Designing a minibinder against a Thermobifida DUF3291 protein

The binder covers a surface of the Thermobifida DUF3291 domain-containing protein where helices, strands and loops meet. Several arginines lie across it, among acidic residues and small hydrophobic patches of valine and leucine. All structures and binding effects described here are computed predictions, not laboratory measurements.

The target sequence is: MSTPLLHGPPRDTDTPFSVEGLRSDADLPPVLAAVQSISLPDGPSEALDGLVDALSRRAADHPGLVRAADAVTVAGGAVLLVTLWESIADLRAFVLDSGADTRSWRARTGLTPVSERALWWTCRQGTPDPAEARSRLARLRADGPGPHAFTLRSPVPPPR

The starting binder, 74 residues long, meets the target with two helices: MSERERRYREILREMRELEREMERQFRSIRRRFLASGDSSPRSFENRIYGNFEGFFIEYEHLEEELRALEREEQ

The two are predicted to dock like this:
């Protein structure tokens, strides 16, 4: 059984065998995308930096993480963390484990963050798009859980 | 005090701490929701469940541990 793999070219512009532009995302297995929006009504948004760093570090080492975008601060001071996961169970385990990070941060700062989360399935495994994540949060907020945006308490199976 | 009794008390203490945290977060979310001008009941529900999702996962985990301890004593 042959397994031809892409070899990274030694030069940027001389890559006749790069297939990234030829692949269709529709051929990839679906992964679970998740956005967490964190805001801080009782303090400056910069105080969230420590929490965001802790959550990002835990996600990076967590089983089942496919990819994470850099954290993005949006208008109003909320921070978006967007991650891709192999399964709902992997994300659930991360959420369970990350509870300690949030409790430690609250104990240290005395502040209470507000969090929202939205999930969706995607076949695109590149760096997640914060604009899509914001749209998914808005859709969940407006319409409730469904195929285009759901929650860990109302999970939707992967398409197909 | 036995190891089992110590663990039981720890689980109950952790569950109470999570309940207090949930209460604090509920008040914070409600305050922010009322200030935001977003009056949709679905939007409020999403903020509650999105913020409490981790809490519910941890609480469910503690409940399962508690039931396992109780079965071992039966």
């Amino acid at each position: 059984m042959s397994t031809p793999l892409l070899h990274g070219p030694p030069r940027d512009t001389d890559t006749p065998f790069s297939v990234e532009g030829l692949r269709s995302d529709a051929d990839l297995p679906p992964v679970l995308a998740a956005v967490q929006s964190i805001s801080l009504p009782d303090g400056p948004s910069e105080a969230l930096d420590g929490l965001v760093d802790a959550l990002s570090r835990r996600a990076a080492d967590h089983p089942g993480l496919v990819r994470a975008a850099d954290a993005v601060t949006v208008a109003g001071g909320a921070v978006l963390l967007v991650t891709l996961w192999e399964s709902i169970a992997d994300l659930r385990a991360f959420v369970l484990d990350s509870g300690a990070d949030t409790r430690s941060w609250r104990a240290r700062t005395g502040l209470t963050p507000v969090s929202e989360r939205a999930l969706w399935w995607t076949c695109r495994q590149g760096t997640p798009d914060p604009a899509e994540a914001r749209s998914r949060l808005a859709r969940l907020r407006a319409d409730g859980p469904g195929p285009h945006a759901f929650t860990l308490r109302s999970p939707v199976p992967p398409p197909r | 005090m036995s190891e089992r009794e110590r663990r039981y008390r720890e689980i109950l203490r952790e569950m109470r701490e999570l309940e207090r945290e949930m209460e604090r977060q509920f008040r914070s979310i409600r305050r922010r929701f009322l200030a935001s001008g977003d009056s949709s009941p679905r939007s409020f529900e999403n903020r509650i469940y999105g913020n409490f999702e981790g809490f519910f996962i941890e609480y469910e985990h503690l409940e399962e541990e508690l039931r396992a301890l109780e079965r071992e004593e039966q």

Each candidate is made from, and compared with, the best design so far, called the template.

The first candidate puts lysine in place of Asn51, on binder helix 2, and predicted affinity decreases. The asparagine rests against target Val114 and Ser115 and hydrogen-bonds to the Ser115 backbone. With lysine, the binder cannot be placed reliably, so a poor fit for the long, charged side chain is only a guess.

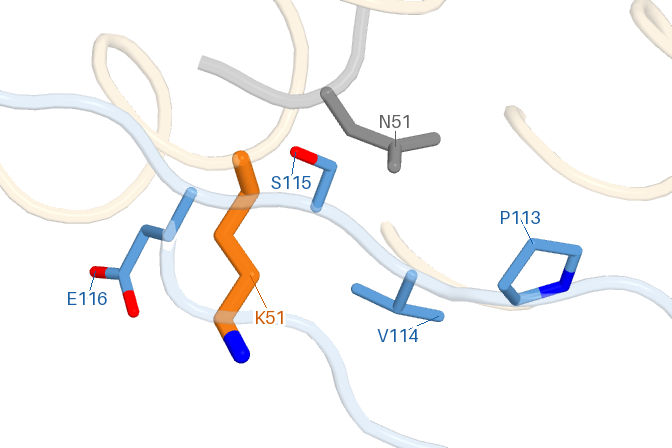
Lysine (orange) in place of binder Asn51 (gray), with target Val114, Ser115 and Glu116 in blue. Here and below, any dashes link polar atoms that lie close in one sampled model; the description keeps to bonds found in a majority of the models.

Lysine in place of Arg32, on helix 1, leaves predicted affinity about the same. The arginine only grazes target Pro41 and Val114, and the lysine only grazes target Ser39. Keeping the charge at such a marginal contact probably changes little, and the template stays.

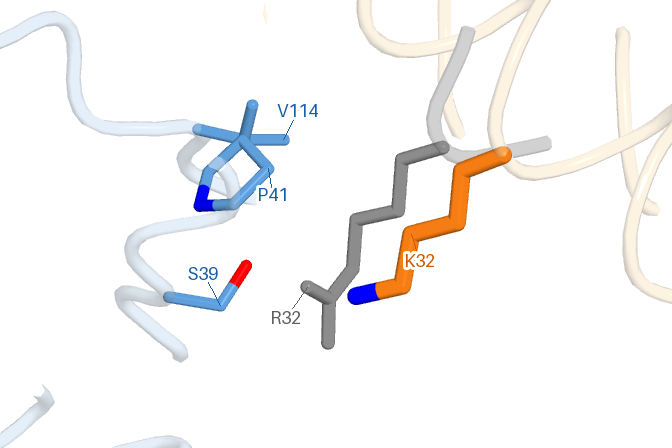
Lysine in place of binder Arg32, with target Ser39, Pro41 and Val114.

Tyrosine in place of Ile29 on helix 1, together with lysine in place of Ser43 on helix 2, makes no clear difference in silico. Position 29 loses its contact with target Val114, while position 43 still just brushes target Arg141. Binder Asn46, Arg47 and Tyr49 gain contacts, but Asn51 loses its hydrogen bonds to target Ser115. These shifts may cancel, and neither mutation is kept.

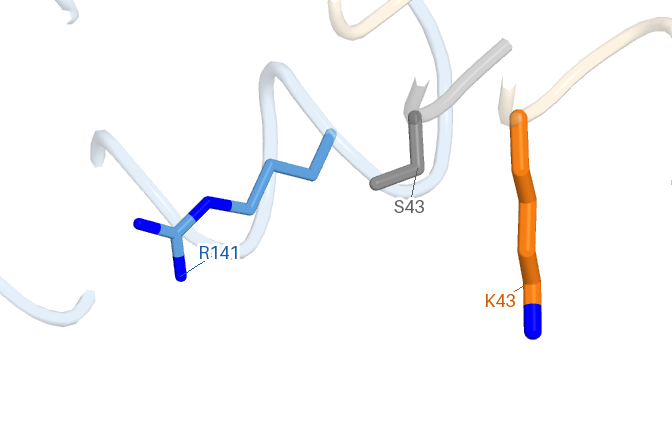
Lysine in place of binder Ser43, with target Arg141.

With aspartate in place of Gly54, on helix 2, the candidate is predicted to bind better. Glycine hardly reaches target Val95, whereas aspartate lies against it and forms a salt bridge with target Arg117. Binder Glu53 gives up its own bridge to Arg117 and Asn51 loses its hydrogen bonds, but Glu53, Ile57 and Glu60 all engage target Arg153. A short acid seems to fill unused space beside a positive charge. This becomes the template.

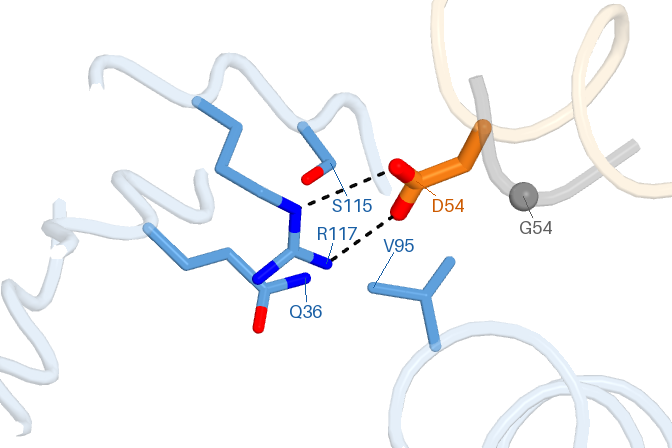
Aspartate in place of binder Gly54, with target Val95 and Arg117.

Glutamate in place of Gln25, on helix 1, underperforms in silico. Glutamine touches target Thr112 and hydrogen-bonds to the backbone of target Pro113, while glutamate sits against target Val114. The likely cost is a lost hydrogen-bond donor and a charge with no partner, despite new polar contacts elsewhere.

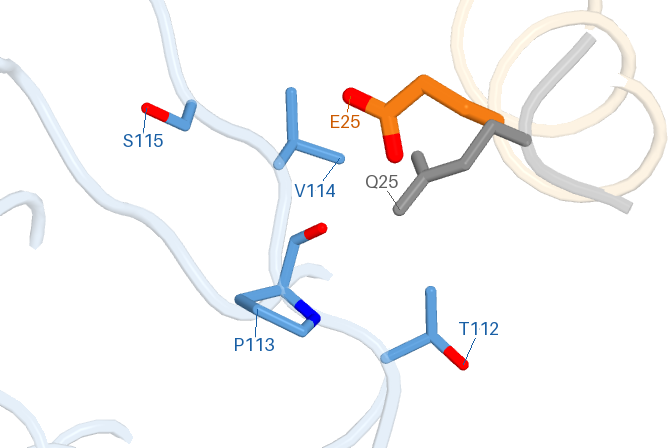
Glutamate in place of binder Gln25, with target Thr112, Pro113 and Val114.

Aspartate in place of Gln25 increases predicted affinity. It also gives up the glutamine's contacts, but forms a salt bridge with target Arg106. Further bridges appear from binder Arg32 to target Asp42 and from binder Arg47 to target Glu116. The two acids differ by a single methylene group, which suggests that placement of the charge is decisive. Asp25 joins Asp54 in the template.

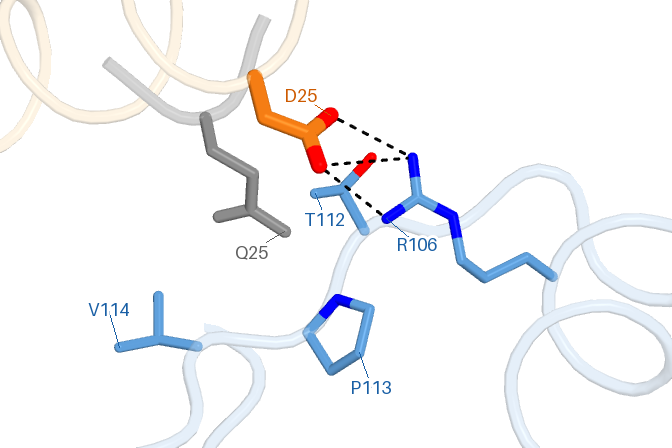
Aspartate in place of binder Gln25, with target Arg106, Thr112 and Pro113.

Methionine in place of Arg47, on helix 2, is expected to give a much weaker binder. The arginine lies against target Glu116 and Arg141 and pairs with the glutamate's charge. Methionine holds no lasting contact, and binder Arg42 also lets go of target Asp143. Arg47's contacts apparently far outweigh any repulsion from Arg141.

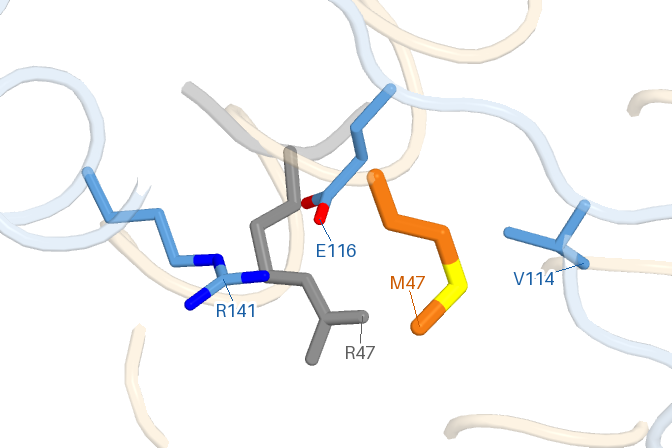
Methionine in place of binder Arg47, with target Glu116 and Arg141.

A candidate with tyrosine in place of both Arg47 and Glu53, on helix 2, is far inferior by the score. Tyr47 finds no stable partner. Tyr53 keeps the hydrogen bond to the backbone of target Leu152 but trades target Arg153 for Arg117 and Thr151, and binder Glu21 loses its bridge to target Arg106. The two effects cannot be separated, though the methionine result suggests that losing Arg47 could be enough.

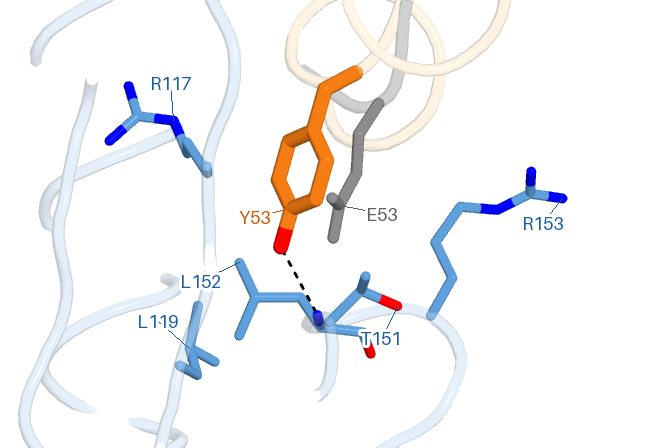
Tyrosine in place of binder Glu53, with target Arg117, Thr151, Leu152 and Arg153.

With leucine in place of Asp25, predicted affinity decreases. The salt bridge to target Arg106 gives way to a nonpolar contact with target Val114. Glutamate settles against the same valine, so that contact seems a poor substitute for a polar partner.

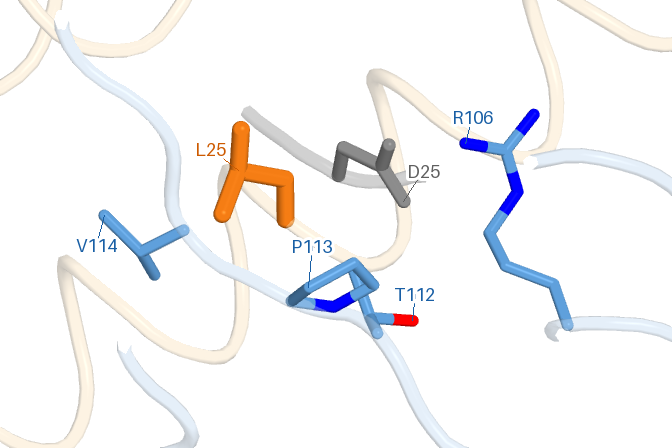
Leucine in place of binder Asp25, with target Arg106 and Val114.

Glutamine in place of Asn46, on helix 2, is level with the template by the score. Asparagine touches target Arg141 and hydrogen-bonds to its backbone, whereas the longer amide leans on target Leu140. Salt bridges are gained and lost elsewhere, perhaps evening things out, and Asn46 stays.

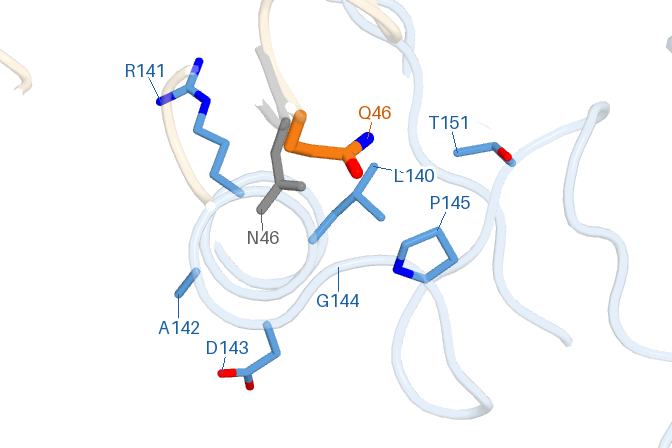
Glutamine in place of binder Asn46, with target Leu140 and Arg141.

The candidate with aspartate in place of Asn51 is predicted to bind worse. In the current template, the asparagine again hydrogen-bonds to the backbone of target Ser115. Aspartate merely touches target Val114, and binder Arg42 loses target Asp143. Since lysine also underperforms, this strand may prefer a neutral amide to either charge.

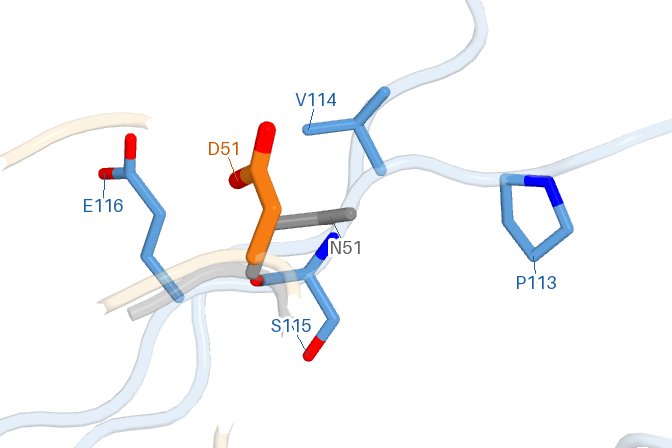
Aspartate in place of binder Asn51, with target Val114 and Ser115.

Phenylalanine in place of Ser43 underperforms in silico. Both side chains only skim target Arg141, and the other contact changes are gains, so the contacts do not explain the result.

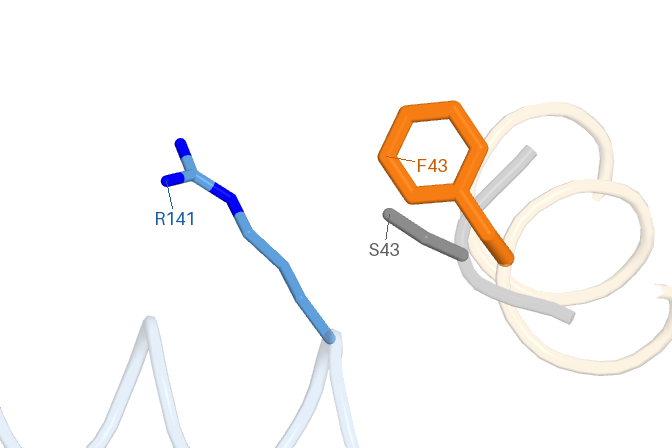
Phenylalanine in place of binder Ser43, with target Arg141.

Valine in place of Leu18 on helix 1, plus arginine in place of Glu58 on helix 2, leaves predicted affinity essentially unchanged. Position 18 loses a faint contact with target Arg103. Position 58 leaves target Leu96 and swaps its salt bridge with Arg103 for a contact between like charges, while binder Glu21 loses target Arg106. The contacts do not show why this is tolerated, and neither mutation is carried forward.

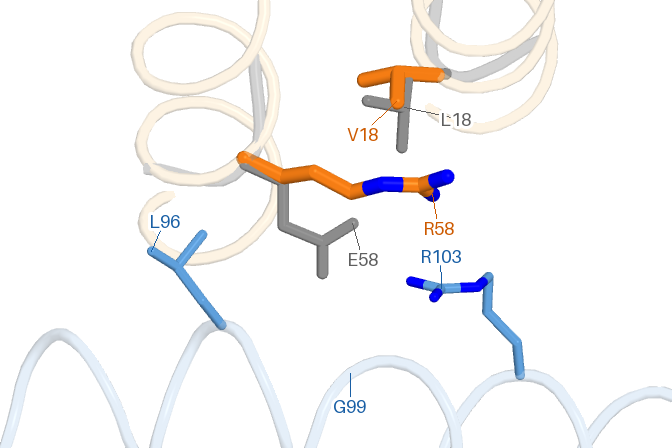
Arginine in place of binder Glu58 and valine in place of Leu18, with target Leu96 and Arg103.

With tyrosine in place of Arg42, on helix 2, predicted affinity decreases sharply. Arginine touches target Asp143 and hydrogen-bonds to its backbone. The ring spreads over target Ala142, Asp143 and Gly144 without that bond. Losing a flexible, positive side chain beside an acidic residue is a plausible cause.

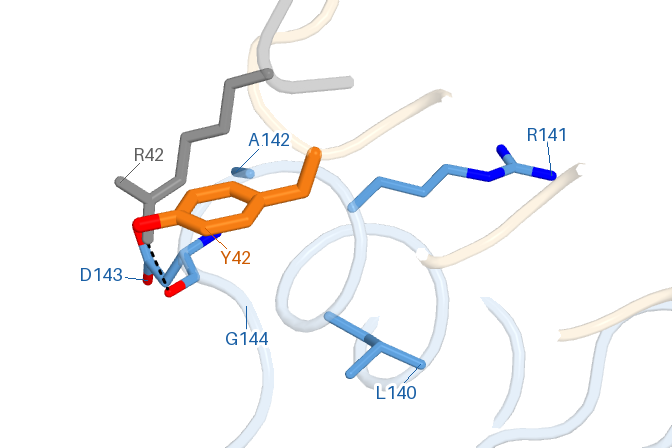
Tyrosine in place of binder Arg42, with target Ala142, Asp143 and Gly144.

Lysine in place of Arg42 and valine in place of Ile57, both on helix 2, roughly match the template in silico and are not kept. Lysine stays against target Asp143 without the hydrogen bond, hinting that charge or shape matters more than that bond. Valine keeps target Leu96 and Leu152 and exchanges target Arg153 for Val95.

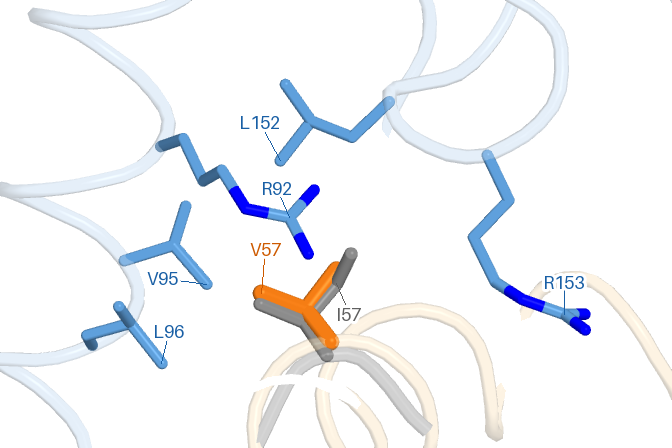
Valine in place of binder Ile57, with target Val95, Leu96, Leu152 and Arg153.

The candidate with leucine in place of Phe44 and asparagine in place of Gly50, both on helix 2, outperforms the template in silico. Position 44 has no persistent target contact before or after. Gly50 scarcely meets target Ser115 and Glu116, but asparagine fits against target Glu116 and Arg117 and hydrogen-bonds to the Arg117 backbone. That may contribute, although neither mutation is tested alone. Both are kept.

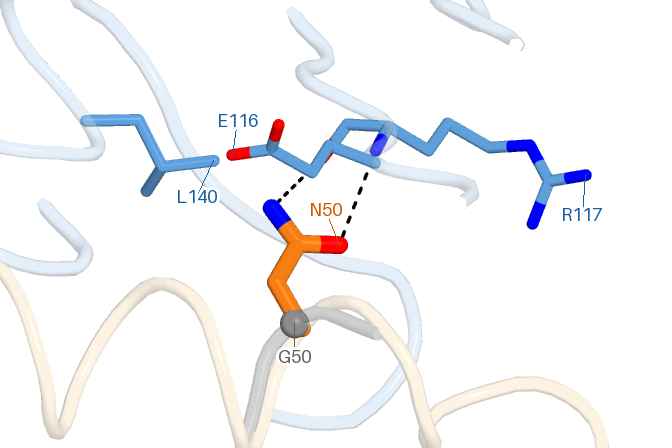
Asparagine in place of binder Gly50, with target Glu116 and Arg117.

The best design overall carries Asp25, Leu44, Asn50 and Asp54. Its interface is modelled with confidence, and it is expected to be a much stronger binder than the starting design: MSERERRYREILREMRELEREMERDFRSIRRRFLASGDSSPRSLENRIYNNFEDFFIEYEHLEEELRALEREEQ

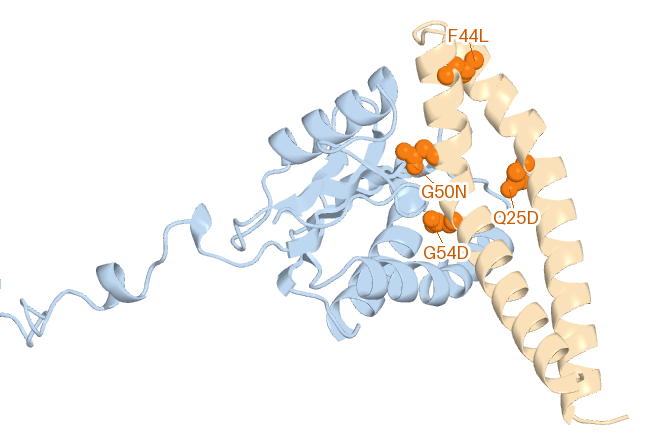
The final complex, with the target pale blue, the binder pale orange and the side chains that differ from the start as orange spheres.

The predictions favor a binder that meets this target's charges with well-placed partners. That means aspartate at binder positions 25 and 54, facing target Arg106 and Arg117, arginine at 47 for target Glu116, and arginine or perhaps lysine at 42 beside target Asp143. Along the target strand, they favor a neutral amide that bonds to backbone at 51, and possibly at 50, where asparagine is only seen together with Leu44. A branched hydrophobic residue at 57 covers target Leu96 and Leu152, while positions 32 and 46 accept conservative changes. The predictions disfavor methionine or tyrosine at 47, aromatic rings at 42 or 43, either charge at 51, and glutamate or leucine at 25.